# Editing an antibody Fv against a HicB family antitoxin

Target, a type II toxin-antitoxin system HicB family antitoxin from Negativicutes: MEKMAYPVIFEKENDGYFVTVPDLNINTQGENLPEAIMMARDLISLYILDNEEEGKKIALPNTVKFELSKGAILSYVDIDMASYRKKYGSKTVKKNCTIPAWLNNKAEELNINFSKTLQEALMKKIS

Starting Fv: VH: EVQLQQSGAELVRPGALVKLSCKASGFTFTRYRMHWVKQRPEQGLELIGWIQARQDEKIYDPKFQDKASITADTSSNTAYLQLSSLTSEDTAVYYCARQNGYFKLYWGQGTTLTVSS VL: DIKMTQSPSSMSASLGESVTITCKASRDIYDYVSWYQQKPWKSPKTLIYYTDKLADGVPSRFSGSGSGQDYSLTISSLESDDTATYYCLQYLRVPPTFGSGTKLELK

Co-folded model of the target and the binder:
């Protein structure tokens, strides 16, 4: 399982929080601390997912020194990419493929679910 | 109360340069991304880009990269959109918008720009 | 860029009916969709974010749904005040992109 924790800086303001993730150079905000933490977790997870899909390298958590403004909160936010991908992994994609005509005709005669059969075969091969 | 007050309508000649403004009040200006959106007559919405002034972050849609310049003045809580080399294609209403969280946008009232030969 | 194909481009419906507006993304956008309402001569207003979350002050007769590439806005129990143009937006990738809009008119 891919689990990581990124240092996150939460800067409190009169009406909310400004949120930065130094290792990734990304930011968000929240109206209160619980929301800011949730926004940070989602932001990091999406950033990783999006960059993985483009084949880009993702900076690992490696910042150890922080310049914090007065009253800023430093906390580590945990990321579980296996769980995050599982949420989106139930989504399906279309694949175009070809099979021999005799096989297609027999499968249709038997009412075989092509998508389910393909998924089961792939799962067996990757196990 | 959250408010975005945009500058008044502009009538300009082709080839000119214009600078539109969006003054923010009722919230911490530097906490949010400020977007600019173009809407030509009887057409849809096009995002031009945004600025996050605290992080010195500016992002443009590539088709506006050579047309638009987005800036901000944090001392006056004002975002700016500068458009150069104006043509009739730039005739539109321009909106500023504040981005909350998951693209919950709070919109200004819009500024009408007319480019007339 | 991610293209958002919105349909229909216009529609008419009667008071009290339910209507559905759809957007199809050119790729999976992982529920990063928002919906906006623009009434005649007004600025746009956010209705829905993250596929199905209502923005503050939006009546519950507006609802969003979808996953993957296919997303919908449903307006139940139509009221005359719902005459507007509706836009979807994907915000997974820069640049965020709008659908072309759906003009809703009440009969």
């Amino acid at each position: 399982m891919e689990k990581m924790a990124y240092p996150v800086i939460f800067e409190k303001e009169n009406d909310g929080y400004f949120v930065t993730v130094p290792d990734l150079n990304i930011n968000t905000q929240g109206e209160n601390l619980p929301e800011a933490i949730m926004m940070a977790r989602d932001l990091i997870s999406l950033y990783i997912l999006d960059n993985e899909e483009e084949g880009k390298k993702i900076a690992l958590p490696n910042t150890v020194k922080f310049e914090l403004s007065k009253g800023a909160i430093l906390s580590y936010v945990d990321i579980d990419m296996a769980s995050y991908r599982k949420k989106y992994g139930s989504k399906t994609v279309k694949k175009n493929c070809t099979i021999p005509a005799w096989l297609n005709n027999k499968a249709e005669e038997l009412n075989i679910n092509f998508s389910k059969t393909l998924q089961e075969a792939l799962m067996k091969k990757i196990s | 109360e959250v408010q975005l007050q945009q500058s008044g309508a502009e009538l300009v000649r082709p080839g000119a340069l214009v600078k539109l403004s969006c003054k923010a009040s009722g919230f911490t200006f530097t906490r949010y991304r400020m977007h600019w959106v173009k809407q030509r007559p009887e057409q849809g919405l096009e995002l031009i880009g945004w600025i996050q002034a605290r992080q010195d972050e500016k992002i443009y849609d590539p088709k506006f990269q050579d047309k638009a310049s987005i800036t901000a003045d944090t001392s006056s809580n004002t975002a700016y959109l500068q458009l150069s080399s104006l043509t009739s294609e730039d005739t539109a209403v321009y909106y500023c918008a504040r981005q909350n969280g998951y693209f919950k946008l709070y919109w200004g009232q819009g500024t009408t720009l007319t480019v007339s030969s | 860029d991610i293209k958002m194909t919105q349909s229909p481009s216009s529609m008419s419906a009667s008071l009290g009916e339910s209507v559905t507006i759809t957007c199809k993304a050119s790729r999976d956008i992982y529920d990063y969709v928002s919906w906006y309402q623009q009434k005649p001569w007004k600025s746009p207003k956010t209705l829905i974010y993250y596929t199905d979350k209502l923005a503050d002050g939006v009546p519950s007769r507006f609802s969003g749904s979808g996953s993957g590439q296919d997303y919908s806005l449903t307006i139940s129990s139509l009221e005359s005040d719902d005459t507007a143009t509706y836009y979807c937006l994907q915000y997974l990738r820069v640049p965020p992109t709008f659908g072309s809009g759906t003009k809703l008119e009440l009969k």

The site has two main parts. Target strands carrying Glu11, Phe18, Asn27 and Gln29, along with a loop bearing Glu13 and Asp15, face VH. Target helices present Met39, Leu46, Leu49 and Tyr88 beside the acidic Asp42 and Asp50, and face VL and CDR-H3.

Binder residues are marked VH or VL, all others belong to the target, and numbering is sequential along each chain. Each variant is built on the best design so far, called the template. All structures and binding effects here are computed predictions, not measurements.

## VH F27Y and VH T28S

With F27Y and T28S together in CDR-H1, predicted binding goes down. In the template, VH Phe27 grazes Asp15 and VH Thr28 rests against Glu13. The edits add a hydroxyl to the first and remove a methyl from the second, but the variant cannot be placed reliably on the target, so its contacts offer no explanation. The template stays.

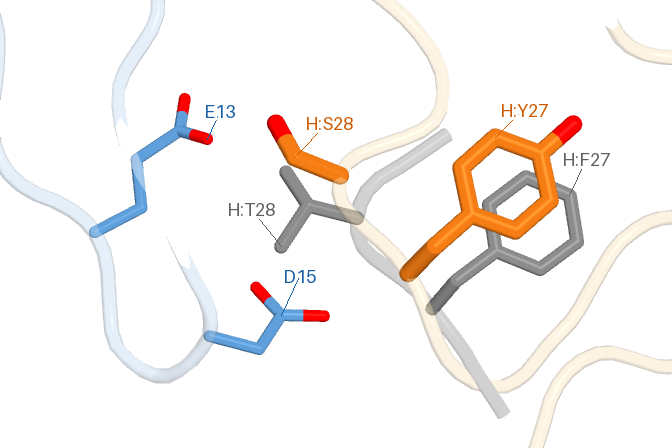
VH F27Y and T28S laid onto the template's pose near Glu13 and Asp15, with old side chains gray, new ones orange and target residues blue. Throughout, dashed lines are the polar contacts of just the one model drawn; the text follows the consensus of the predictions, so the two can differ.

## VH E57K

Should CDR-H2 carry E57K, affinity is expected to hold about steady. VH Glu57 only brushes Asn27, whereas the lysine hydrogen-bonds to the Asn25 backbone, and VH Gln55 gains a bond to Asn27. However, VL Asp31 loses its salt bridge to Lys91 and VL Tyr50 its hydrogen bond to Lys87. Gains and losses may cancel, and the edit is not kept.

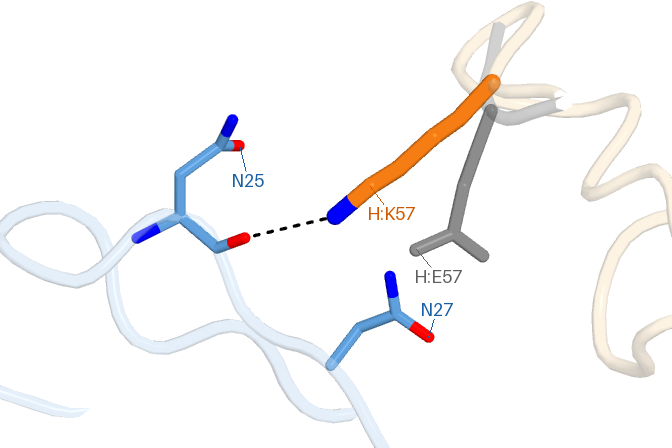
VH E57K beside target Asn25 and Asn27.

## VH F27Y

On its own, F27Y leaves the modelled binder about as sticky as before. Either ring makes only marginal contact with Asp15. VL Asp31 trades its Lys91 bridge for contact with Tyr88, and VH Thr28 slips off Glu13. The earlier pair's decline therefore probably stems from VH T28S or from the combination. VH Phe27 stays.

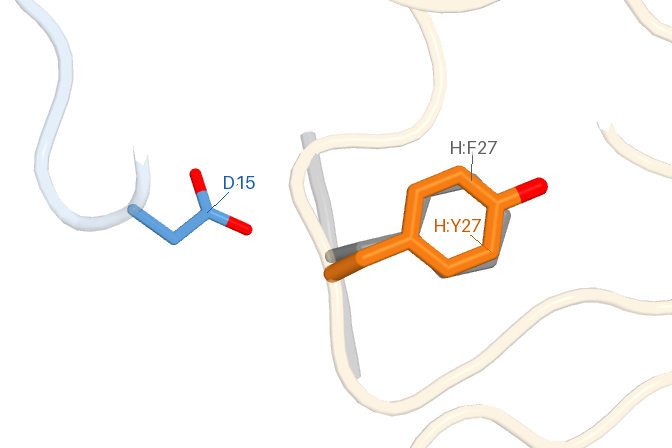
VH F27Y beside target Asp15.

## VL Y30T

For the Y30T variant in CDR-L1, computed affinity holds roughly steady. VL Tyr30 lies against Leu49, Glu53 and Tyr88 and hydrogen-bonds to the last two. Threonine retains only the packing with Tyr88, and the VL links to Lys87 and Lys91 also go. The large ring seems to contribute less than its contacts suggest. The template is unchanged.

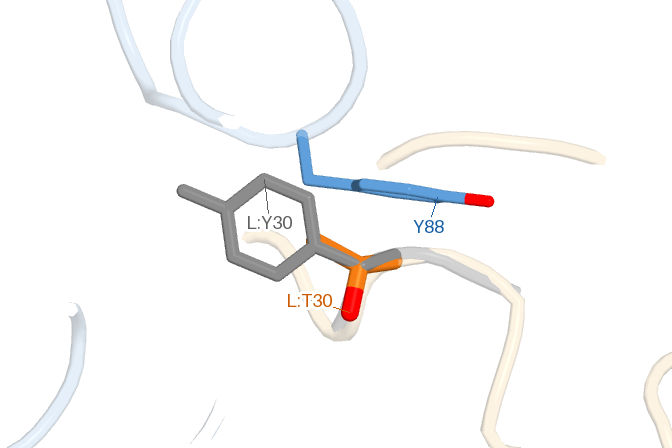
VL Y30T near target Tyr88, with the old binder laid onto the new pose.

## VH Y32W

By the model's reckoning, Y32W in CDR-H1 makes a weaker binder than the template. VH Tyr32 sits against Gln29, while the tryptophan variant finds no dependable pose. The bulkier indole may fit poorly against this strand. The edit is dropped.

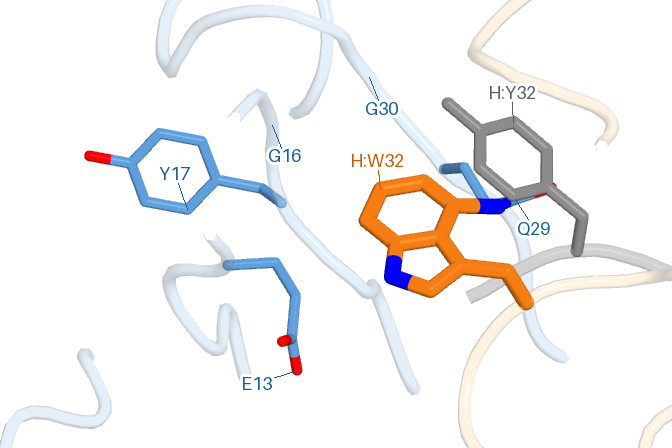
VH Y32W among target Glu13, Gly16, Tyr17, Gln29 and Gly30.

## VL Y32F

The prediction places Y32F, in CDR-L1, below the template. VL Tyr32 hydrogen-bonds to Asp42 and leans on Leu46. Phenylalanine keeps the ring but lacks the hydroxyl, which suggests that a donor for Asp42 matters, although the new pose is too uncertain to confirm it. The template stands.

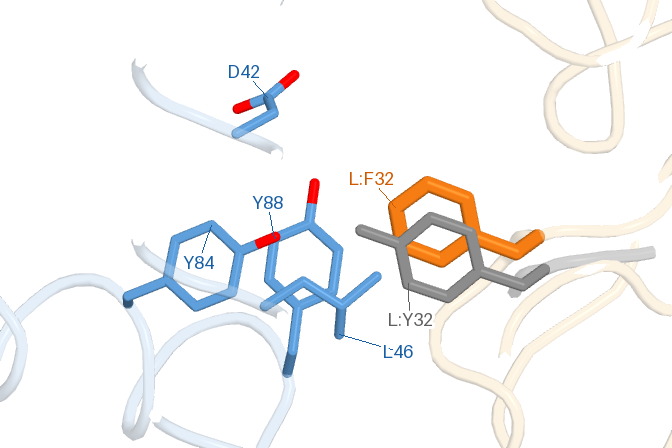
VL Y32F with target Asp42, Leu46, Tyr84 and Tyr88.

## VH R33M

With R33M in CDR-H1, modelled binding drops. VH Arg33 scarcely reaches Asn27, and the methionine variant has no trustworthy pose. That faint contact does not explain the loss, though the arginine's charge may suit this acidic target. The edit is discarded.

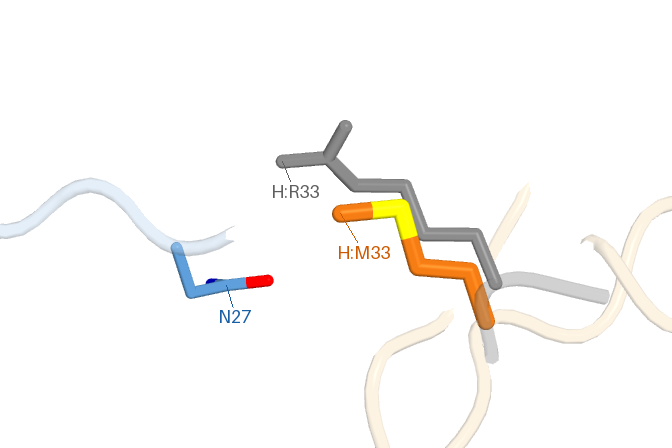
VH R33M beside target Asn27.

## VL Y32H

If VL carries Y32H, its predicted affinity for the target rises. Like tyrosine, histidine hydrogen-bonds to Asp42 and contacts Leu46. Taken with the phenylalanine result, this points to a need for a ring that can donate a hydrogen bond.

The smaller ring may also let the Fv settle differently. VH Arg31 gains a bond to the Gly30 backbone, VH Arg33 bonds to Asn27, and VL Asp31 meets Tyr88, while the VL links to Lys87 and Lys91 disappear. This variant becomes the template.

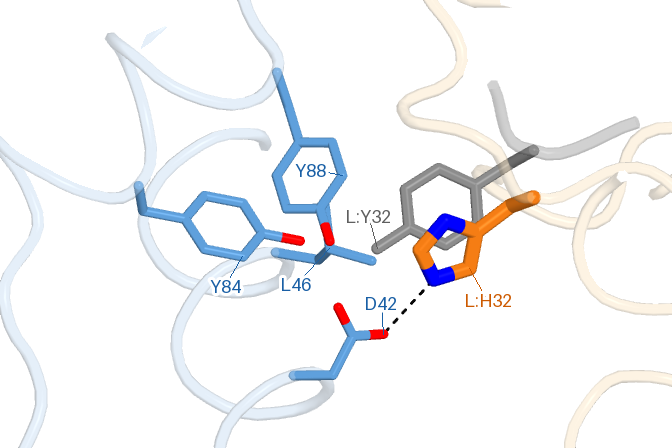
VL Y32H with target Asp42, Leu46, Tyr84 and Tyr88.

## VL D28L and VL L92V

For the variant with D28L in CDR-L1 and L92V in CDR-L3, computed affinity improves. VL Asp28 hydrogen-bonds to the Ser90 backbone, whereas the leucine has no stable partner. VL Val92 keeps the contact that VL Leu92 makes with Leu46. Shedding a negative charge near an acidic target could help, as could a more compact side chain at Leu46, but neither edit is tested alone. Both carry forward.

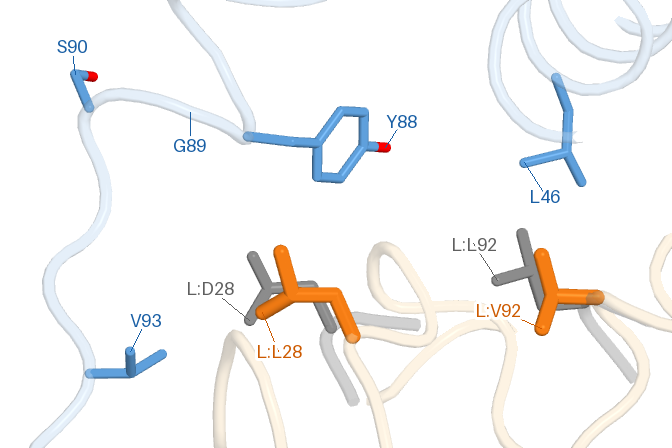
VL D28L and L92V with target Leu46, Tyr88, Gly89, Ser90 and Val93.

## VH Y102F

The model rates Y102F, in CDR-H3, about as good a binder as the template. In this template VH Tyr102 simply rests on Met39, while phenylalanine spreads across Met38, Met39 and Asp42. The hydroxyl appears dispensable, and the broader contact brings no clear benefit. The edit is not adopted.

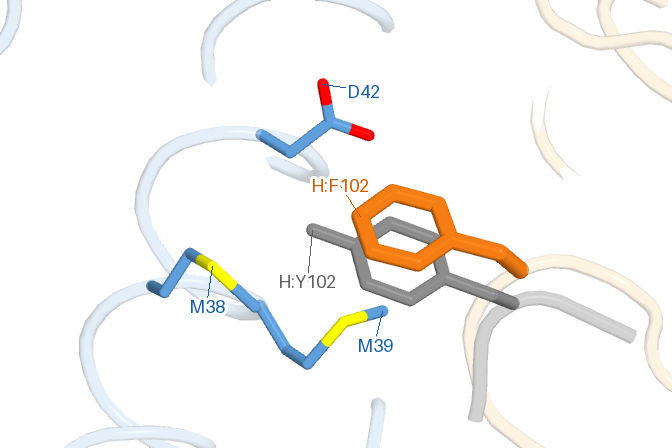
VH Y102F with target Met38, Met39 and Asp42.

## VH R54V

R54V in CDR-H2 lands far above the template in predicted binding. VH Arg54 forms salt bridges with Glu11 and Glu13 and lies against Phe18, while valine merely skims Phe18.

The pose shifts, however. VH Thr28 now hydrogen-bonds to Glu13. VH Arg31 gains a salt bridge to Glu11 and a bond from its backbone to Gln29, giving up its Asp15 bridge and its packing against Glu13 and Gly16. Two arginines may have been crowding one acidic patch, so that removing one lets CDR-H1 seat better. The edit joins the template.

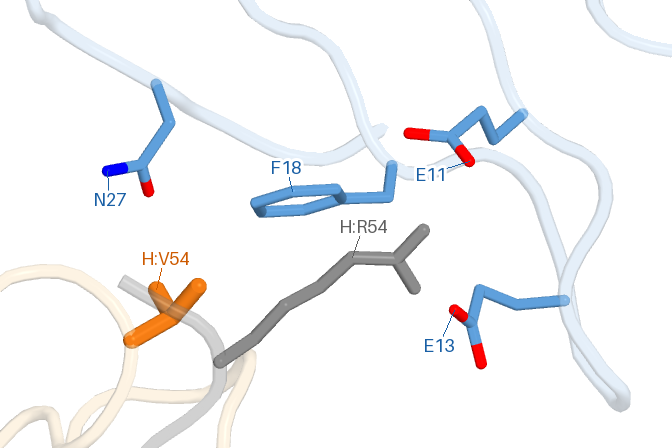
VH R54V with target Glu11, Glu13, Phe18 and Asn27.

## VL R27H

With R27H in CDR-L1, predicted binding more or less stays put. VL Arg27 pairs with Glu53, and histidine makes no lasting contact. That bridge seems expendable, perhaps because VL Arg93 also engages Glu53. The template keeps its arginine.

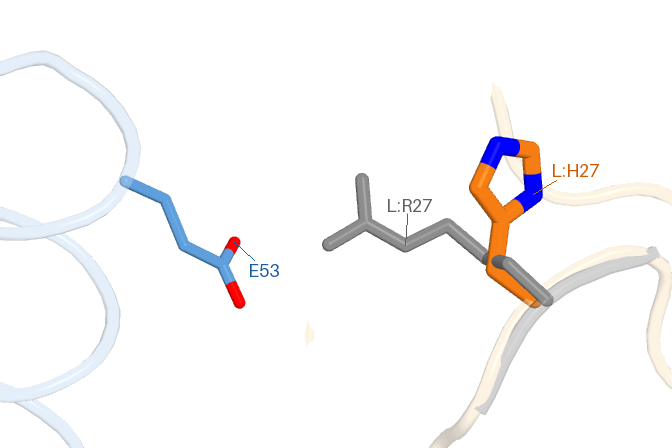
VL R27H near target Glu53.

## VH Q55N

Should CDR-H2 carry Q55N, expected affinity changes little. VH Gln55 reaches the Asn25 backbone with a hydrogen bond. Asparagine, one methylene shorter, only grazes Asn27, so the lost bond is probably a minor one. The edit is left out.

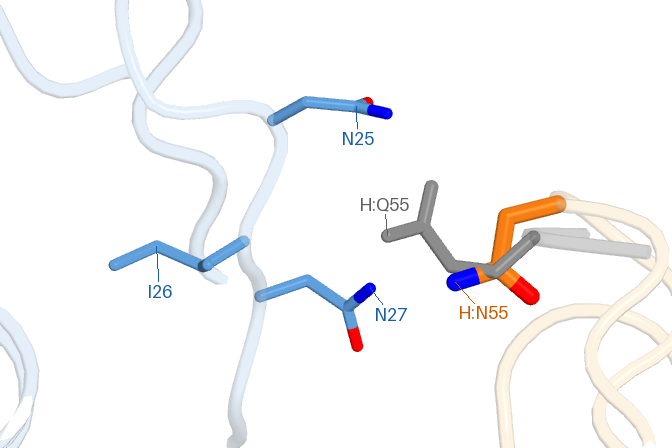
VH Q55N with target Asn25, Ile26 and Asn27.

## VH Y32L and VL Y30A

Together, VH Y32L and VL Y30A render the modelled binder less sticky. VH Tyr32 bonds to Asp15 and presses on Gln29, whereas leucine loses the bond and hardly meets Gln29. VL Ala30 retains Tyr88 but gives up Leu49 and Glu53. Elsewhere, VH gains hydrogen bonds to Asn27 and Glu31 and loses others to Asn25, Gln29 and Asp42.

Since threonine is tolerated at VL position 30 on an earlier template, the VH edit is the likelier cause, though this pair cannot establish it. Neither is kept.

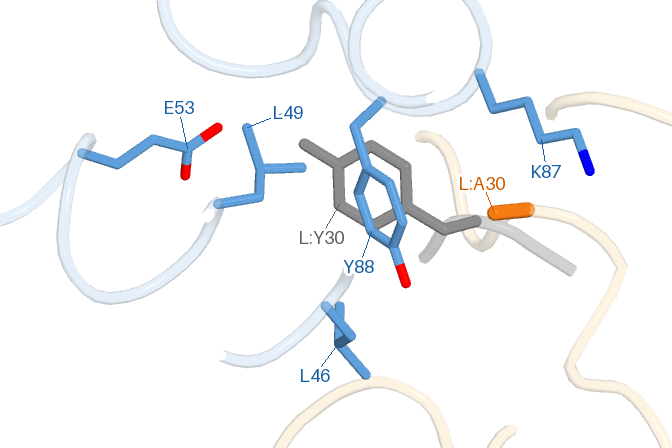
VL Y30A with target Leu46, Leu49, Glu53, Lys87 and Tyr88.

## VH Y102E, VL Y30H, VL D56G and VL R93K

For the variant combining VH Y102E with VL Y30H, D56G and R93K, predicted affinity improves. VH Glu102 still touches Met39 but replaces a hydrogen bond to Asp42 with a close approach of like charges. VL His30 lets go of Leu49 and Glu53, stays against Tyr88 and bonds to its backbone. VL Lys93 keeps the Asp50 salt bridge but not the arginine's bridges to Glu53 and Glu54.

In CDR-L2, VL Gly56 makes no steady contact but removes a carboxylate from beside Glu31. VH Lys104 also gains a bridge to Glu35, while VL Arg27 loses Glu53. Better charge matching around Glu31 and Glu35 may outweigh the losses, but no single edit can be credited. All four are kept.

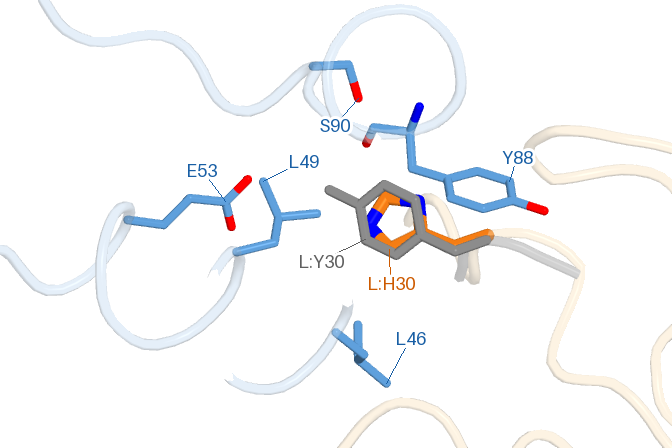
VL Y30H with target Leu46, Leu49, Glu53, Tyr88 and Ser90.

## The final design

The best design carries VH R54V and Y102E with VL D28L, Y30H, Y32H, D56G, L92V and R93K. It is predicted to bind far better than the starting Fv, and its interface is modelled with confidence.

Final Fv: VH: EVQLQQSGAELVRPGALVKLSCKASGFTFTRYRMHWVKQRPEQGLELIGWIQAVQDEKIYDPKFQDKASITADTSSNTAYLQLSSLTSEDTAVYYCARQNGEFKLYWGQGTTLTVSS VL: DIKMTQSPSSMSASLGESVTITCKASRLIHDHVSWYQQKPWKSPKTLIYYTDKLAGGVPSRFSGSGSGQDYSLTISSLESDDTATYYCLQYVKVPPTFGSGTKLELK

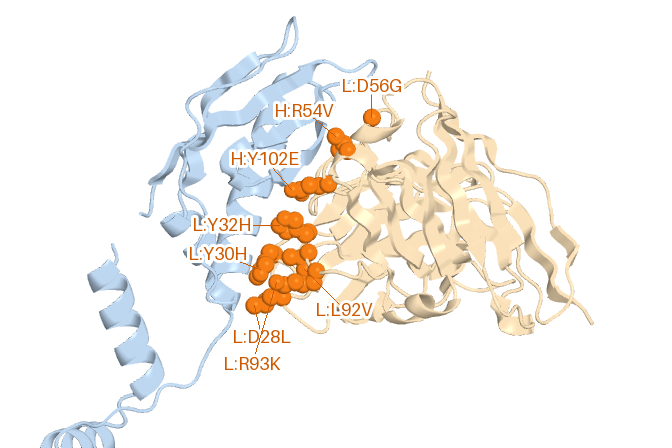
The whole final complex, with the target pale blue, the binder pale orange and side chains that differ from the start as orange spheres.

## What this target wants

On the strand side, the predictions favor letting CDR-H1 carry the interface: VH Thr28 bonding to Glu13, VH Arg31 bridging Glu11 and Glu13, and VH Tyr32 against Gln29. Beside them, a small valine at VH position 54 does far better than another arginine. In CDR-H3, VH Arg98 and VH Lys104 supply positive charge for Asp15, Glu31 and Glu35, although no edit tests them.

On the helical side, the predictions favor a compact hydrogen-bonding ring at VL position 32 for Asp42. The best design also has a hydrophobic side chain at VL position 92 for Leu46 and a cation at VL position 93 for Asp50. VL position 30 and VH position 102 accept varied side chains that stay in touch with Tyr88 and Met39, respectively.

The predictions argue against phenylalanine at VL position 32, methionine at VH position 33 and tryptophan at VH position 32. With less certainty, they also disfavor VH Leu32 and VH Ser28. They give no reason to preserve every salt bridge, since the largest predicted gain comes from replacing an arginine that looks well paired.